Mutating a nanobody against an AlpA family transcriptional regulator

The target was an AlpA family transcriptional regulator from Paracoccaceae.

Target sequence: MDKNRLLSRDEVAEIYGISKRFLETAAMRDASPPAVRLGHRTVRYRVADIEAWIEAQTGTTTDRSGSG

Starting nanobody, numbered sequentially along the chain: QVQLQESGGGLVQAGGSLRLSCAASAAIDGFFFHGWYRQAPGKERAAAAAAYRSGSTRAADSVKGRFTISRDNAKNTVYLQMNSLKPEDTAVYYCAAARFDDSIRQYWGQGTQVTVSS

Computed backbone of the complex, before any changes:
Amino acid sequence: MDKNRLLSRDEVAEIYGISKRFLETAAMRDASPPAVRLGHRTVRYRVADIEAWIEAQTGTTTDRSGSG
Amino acid sequence: QVQLQESGGGLVQAGGSLRLSCAASAAIDGFFFHGWYRQAPGKERAAAAAAYRSGSTRAADSVKGRFTISRDNAKNTVYLQMNSLKPEDTAVYYCAAARFDDSIRQYWGQGTQVTVSS
């Protein structure tokens, strides 16, 4: 998948299994994936940022070249 | 609670191959991340390979082109194919997985020893 592709919340949920509800309420939990705002109501997620965030949430210590 | 069990480790000569297996006690199609980590004597545990639910994979620079991670959802198993093994690949290899359950939950196996002799 293109690492610069921007995904909707629905696409993130379908591809990665991270619930849309989690993404919608992420600001309230101080543990949200980085987001890109496109216009007034449009929120997107870059594939590279989602995958880096996933690895940061899952792994313990990784070397600096692997941290994303 | 999900359990992960590694197998397939052992002693192998340099240039050889091994395939590690990580069997999960639950279906793996819901996991958004699988990783293989390794810890060599006197070193910190470091990522070797990762697979995402998207189908994307990543390998550390030191093993790129030699190690391939794969998933078999029907067998609830994740594999690490290790080719062209070198003595510096000697380590305990750990399987890790993550899924979403109200928050991100991570699971780790106990590790399997891989020893590469010259």

Every structure and effect on binding described here was a computed prediction, presumably a reasonable guess, and none was measured.

1. The first mutation was Y to F at position 52, in CDR2, where the tyrosine lay against target E51 and I54 and hydrogen-bonded to E55. The complex was predicted to be tighter than with the starting nanobody. F52 kept the packing, while binder R53 gained a hydrogen bond to the backbone of target I15 and binder S54 reached target M1. In this setting the ring apparently mattered more than its hydroxyl. This variant became the parent, the best design so far and the base for further mutations.

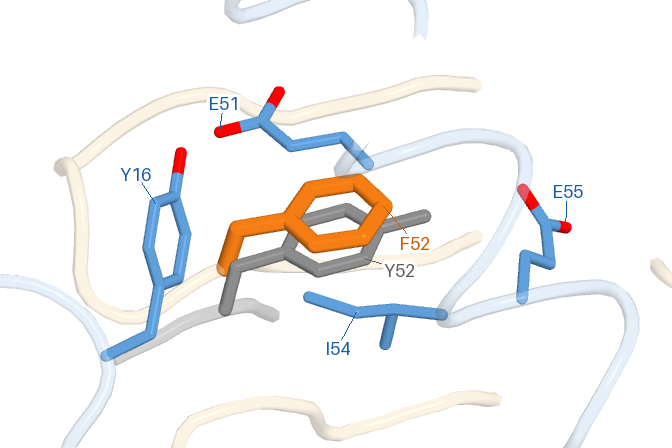
Y to F at position 52, with the old side chain in gray, the new one in orange and target Y16, E51, I54 and E55 in blue. Each close-up shows one of several predicted models, with close polar atoms joined by dashes; the description keeps to bonds found in a majority of the models.

2. Q to D at position 106, in CDR3, replaced a glutamine that touched target T58 and hydrogen-bonded to the backbone of Q57 and G59. The result was modelled as a far looser binder than the parent. It could not be placed reliably on the target. Aspartate is shorter, charged and unable to donate hydrogen bonds, which may have suited this backbone poorly.

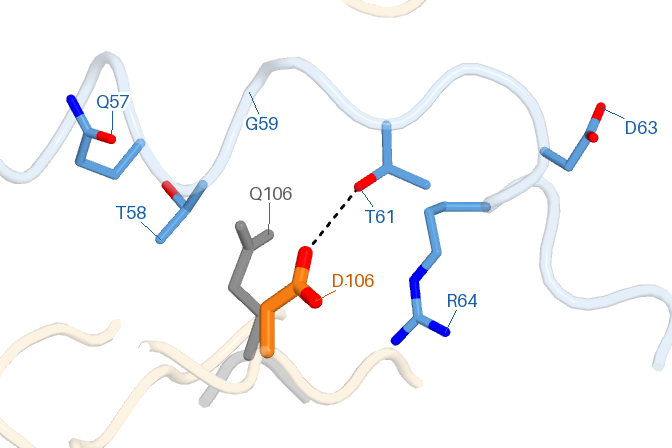
Q to D at position 106, with target Q57, T58, G59 and D63.

3. F to H at position 52 changed the ring resting on target E51 and I54. This variant was expected to lose affinity. Histidine touched target Y16 and hydrogen-bonded to E55, but the nanobody shifted, and its F32, F33 and Y37 lost contact with target Y16, E55 and G59, respectively. The new polar bond probably did not repay the lost packing.

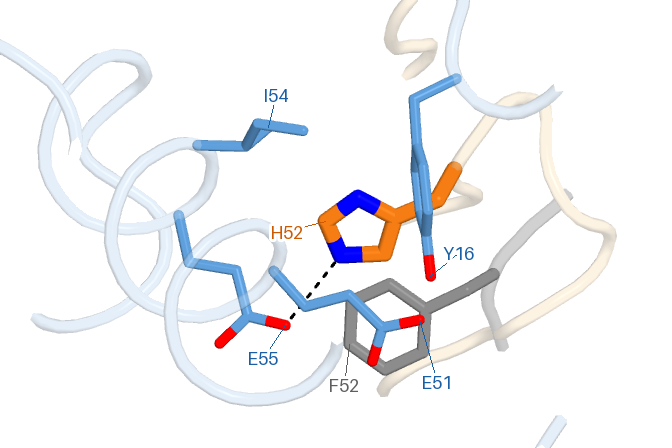
F to H at position 52, with target Y16, E51, I54 and E55.

4. F to A at position 52 removed that ring from target E51 and I54 altogether. Judged against the parent, it conferred greatly diminished predicted binding. No dependable arrangement of the complex emerged, plausibly because a methyl group could not cover the surface that the ring had buried.

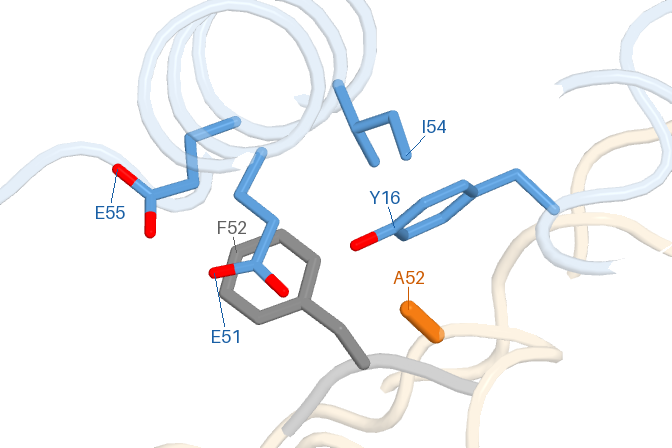
F to A at position 52, with target Y16, E51, I54 and E55.

5. A to T at position 96 enlarged a CDR3 residue that only grazed target T58. The mutation weakened computed binding. Threonine found no lasting contact, and binder F32 and F33 lost their contacts with target I18 and E55, respectively. The branched side chain may have disturbed the packing of CDR1.

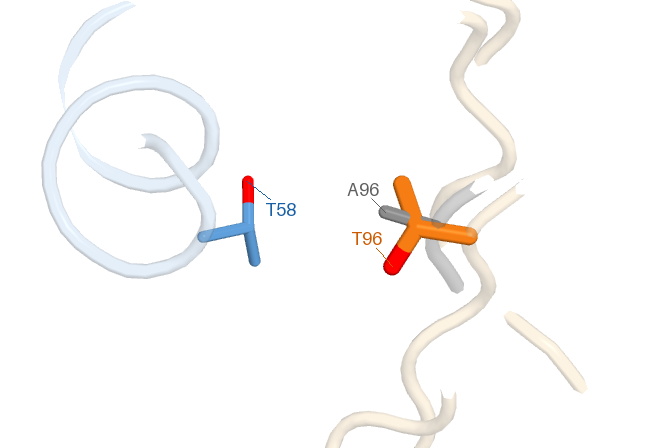
A to T at position 96, with target T58.

6. S to N at position 54 came with S to G at position 56. Both CDR2 serines had hydrogen-bonded to target E51, and S54 also touched target M1 and Y16. With the pair installed, the nanobody was predicted to be a far inferior binder. Its position on the target became uncertain. Losing the hydroxyls facing the glutamate was a likely cause, though the effects of the two mutations could not be separated.

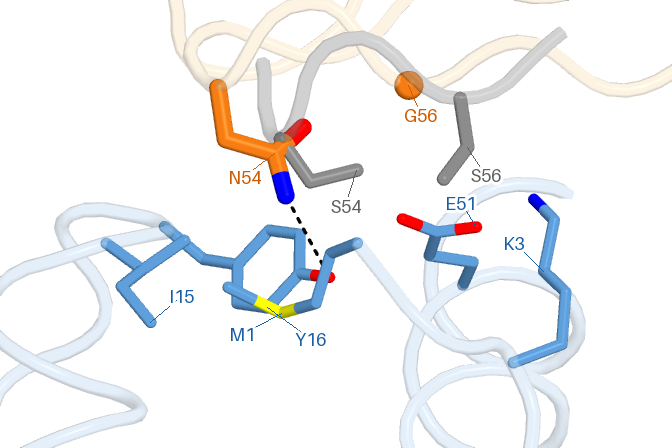
S to N at position 54 and S to G at position 56, with target M1, K3, Y16 and E51.

7. F to E at position 32, in CDR1, put an acid in place of a ring lying against target Y16, I18 and I54. The modelled complex was about as tight as with the parent, which was retained. E32 touched only target G17, and the bonds from binder R53 and S54 to target I15 and E51 disappeared. Binder F52, R53 and F100 gained packing on target Y16, G17 and W53, respectively, which may have offset the losses.

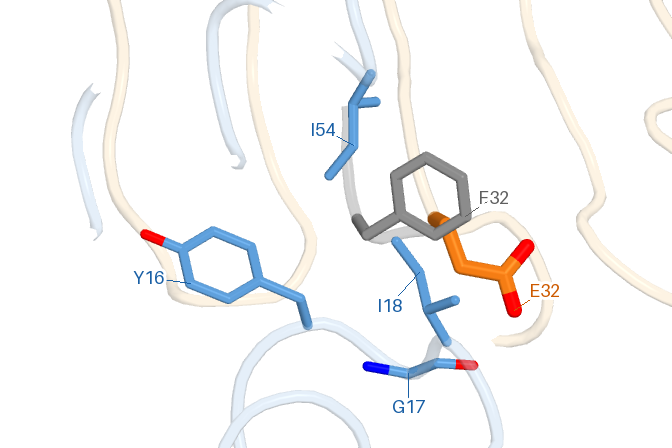
F to E at position 32, with target Y16, G17, I18 and I54.

8. F to E at position 100 was paired with Q to A at position 106, both in CDR3. The phenylalanine had covered target G17, I18, S19 and F22, and the glutamine had engaged target Q57 through G59. The result was predicted to bind about as tightly as the parent and was not carried forward. E100 hydrogen-bonded to target S19 and still touched F22, A106 met target T58 and T61, and binder R58 gained a salt bridge to target E51. Neither original side chain seemed indispensable, although opposing effects could have cancelled.

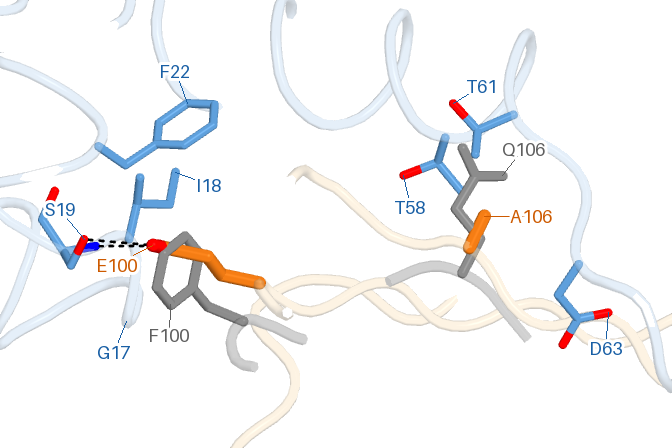
F to E at position 100 and Q to A at position 106, with target S19, F22, T58 and T61.

9. S to M at position 54 replaced the serine that bonded to target E51 and sat against M1 and Y16. The variant was expected to lose affinity. No trustworthy binding geometry was found, but the long, nonpolar methionine probably fitted badly where a small hydroxyl had served.

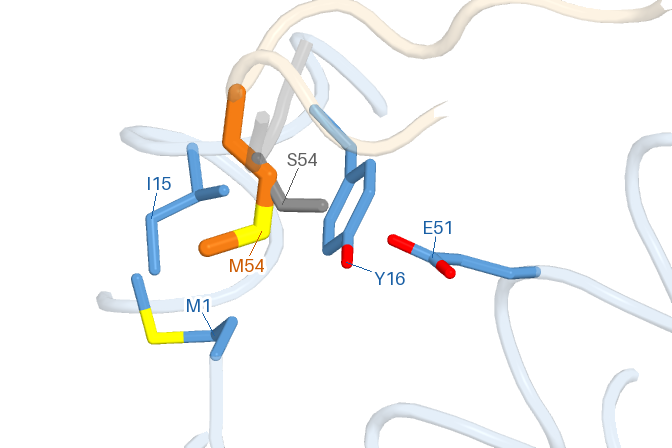
S to M at position 54, with target M1, I15, Y16 and E51.

10. F to A at position 52 and S to V at position 54 together removed the ring on target E51 and I54 and a hydroxyl bonded to E51. Relative to the parent, they conferred much poorer predicted binding. The complex had no well-defined structure. The alanine alone had been very damaging in variant 4, so the part played by valine remained unclear.

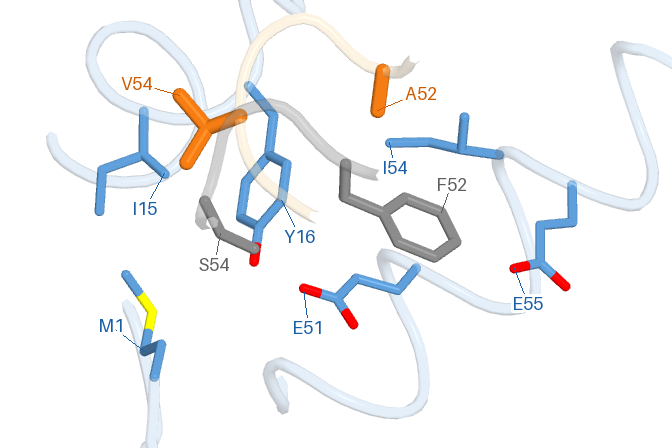
F to A at position 52 and S to V at position 54, with target Y16, E51, I54 and E55.

11. S to E at position 56 changed the other serine bonded to target E51. It sharply weakened predicted binding. The nanobody found no convincing placement, and a likely explanation was that a hydrogen-bond donor had become a negative charge beside the target's own glutamate.

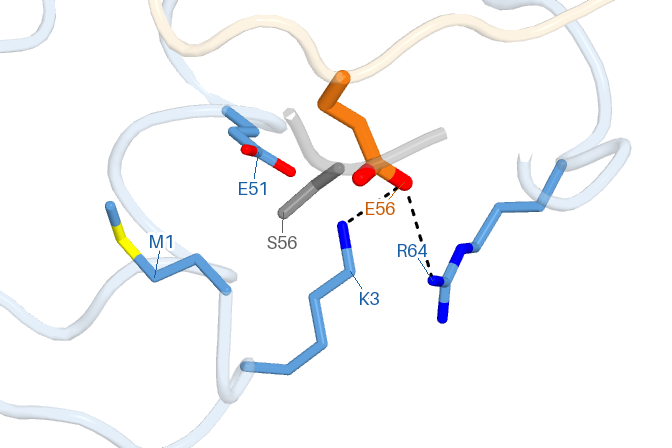
S to E at position 56, with target M1, K3, E51 and R64.

12. F to Y at position 33 added a hydroxyl to the CDR1 ring lying on the target helix at I54, E55 and T58. With tyrosine installed, the nanobody was modelled as a superior binder, and it became the parent, carrying Y33 and F52. The ring touched the same residues as before, so the contacts did not explain the gain.

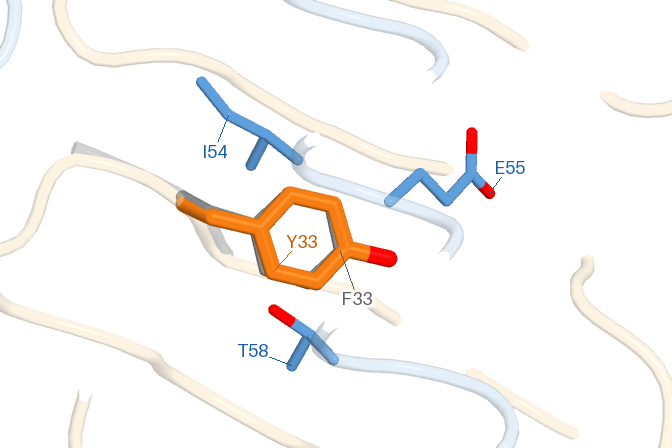
F to Y at position 33, with target I54, E55 and T58.

13. F to Y at position 52 returned the original hydroxyl to the ring on target E51 and I54. The complex was predicted to be looser than with the parent. Y52 hydrogen-bonded to target E55 and the backbone of E51, while binder I104 lost contact with target F22. As in variant 1, the hydroxyl's bonds may not have repaid the cost of taking it out of water in these surroundings.

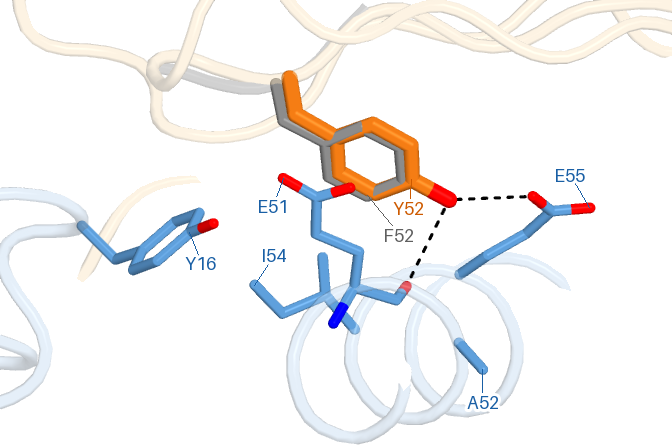
F to Y at position 52, with target Y16, E51, I54 and E55.

14. Q to N at position 106 shortened a side chain that, in this parent, only leaned on target T58. The resulting nanobody was computed to be a tighter binder and became the parent. N106 hydrogen-bonded to target Q57 and T58 and touched T61. In the binder's framework, Y37 bonded to the backbone of target E55, A47 touched that same residue, and W108 bonded to target T61. A short neutral amide seemed to fit this end of the helix, unlike the similarly sized but charged aspartate of variant 2.

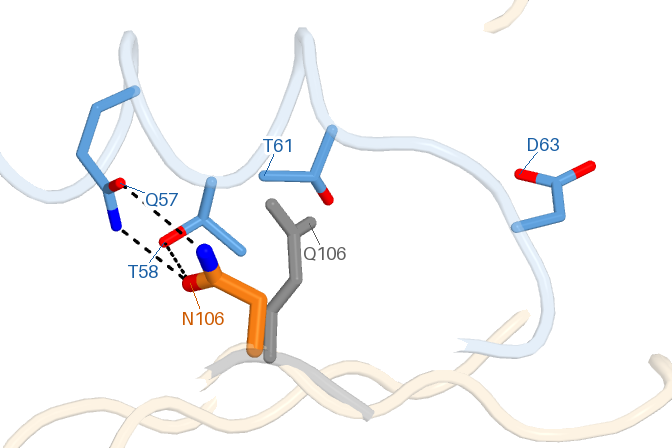
Q to N at position 106, with target Q57, T58, T61 and D63.

15. F to L at position 52 exchanged the ring on target E51 and I54 for a branched aliphatic group. Judged against the parent, it greatly diminished modelled binding. Leucine touched only target E51 and the nanobody shifted. Despite some new contacts elsewhere, binder F32 left target Y16 and I18, and binder Y33 left target E55. Together with histidine and alanine, this suggested that the site needed a large, flat ring and that hydrophobicity alone was insufficient.

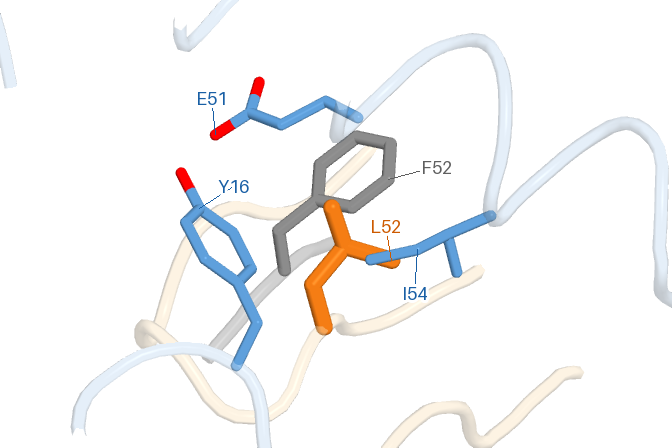
F to L at position 52, with target Y16, E51 and I54.

16. F to I at position 32 was combined with F to Y at position 52. F32 had contacted target Y16, I18 and I54, and F52 had contacted target E51 and I54. The pair strengthened predicted binding, giving a new parent. I32 touched only target G17, while Y52 added packing on target Y16 and bonded to E55 and the backbone of E51. Binder S54 gained a hydrogen bond to target Y16, though binder Y37 and A47 lost their hold on target E55. Since Y52 alone had been unfavorable in an earlier parent, the smaller residue at 32 may have let it settle differently, but I32 was never tested alone.

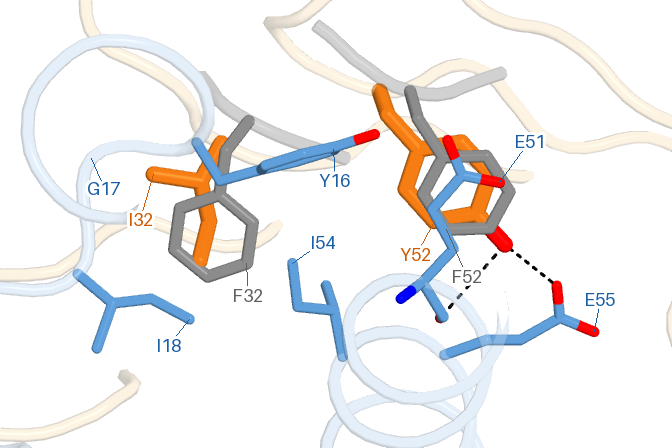
F to I at position 32 and F to Y at position 52, with target Y16, G17, I18, E51, I54 and E55.

17. R to L at position 53 removed a charged CDR2 side chain resting against target Y16 and G17. With leucine installed, the nanobody was predicted to be a roughly equivalent binder, and the parent was kept. L53 still touched target Y16. Binder Y37 and S54 gained hydrogen bonds to the target backbone at E55 and I15, while binder N106 lost its bond to target Q57. Packing against the tyrosine probably mattered more here than positive charge.

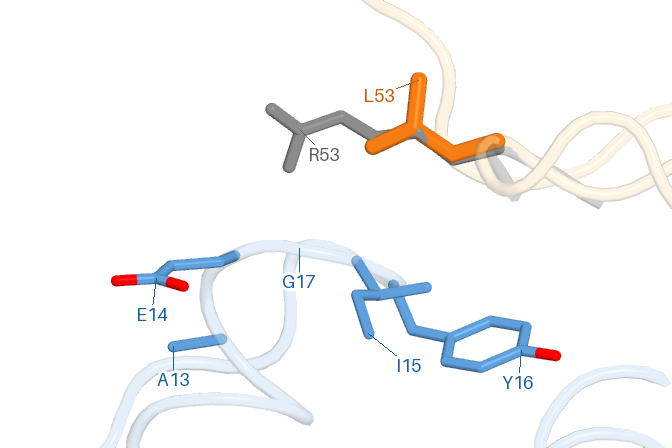
R to L at position 53, with target E14, I15, Y16 and G17.

The best design overall was variant 16, predicted to bind far better than the starting nanobody, with a confidently modelled interface. It carried F to I at position 32, F to Y at position 33 and Q to N at position 106, while position 52 had returned to tyrosine.

Final sequence: QVQLQESGGGLVQAGGSLRLSCAASAAIDGFIYHGWYRQAPGKERAAAAAAYRSGSTRAADSVKGRFTISRDNAKNTVYLQMNSLKPEDTAVYYCAAARFDDSIRNYWGQGTQVTVSS

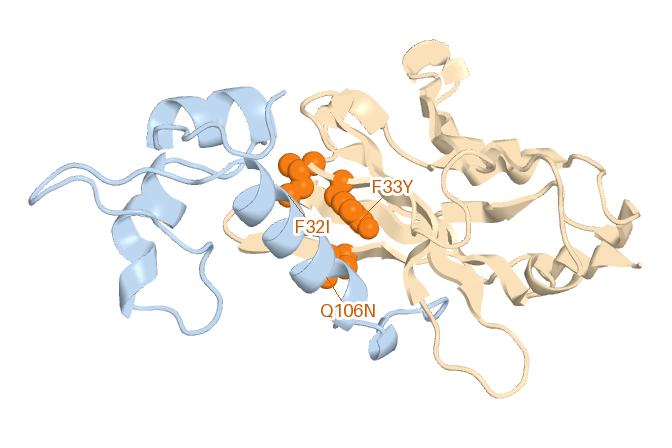
The whole final complex, with the target in pale blue, the binder in pale orange and the side chains that differ from the start as orange spheres.

The predictions favored a binder that covered the target helix from E51 to G59 and the neighboring patch from Y16 to F22. Aromatic rings at binder positions 33 and 52 lay on that helix. Tyrosine was preferred at 33, while 52 did best as phenylalanine alongside F32 and worked well as tyrosine alongside I32. Around target E51 and Y16, the predictions favored small hydroxyl-bearing serines at binder positions 54 and 56, with binder R58 pairing with target E55. Near target Q57, T58 and T61, they favored the short neutral amide of asparagine at 106.

Binder positions 32 and 53 were more tolerant, as was 100 in the one pairing tried. The changes to avoid, by these predictions, were histidine, leucine or alanine at 52, bulkier residues at 54, threonine at 96, and a negative charge at 56 or 106.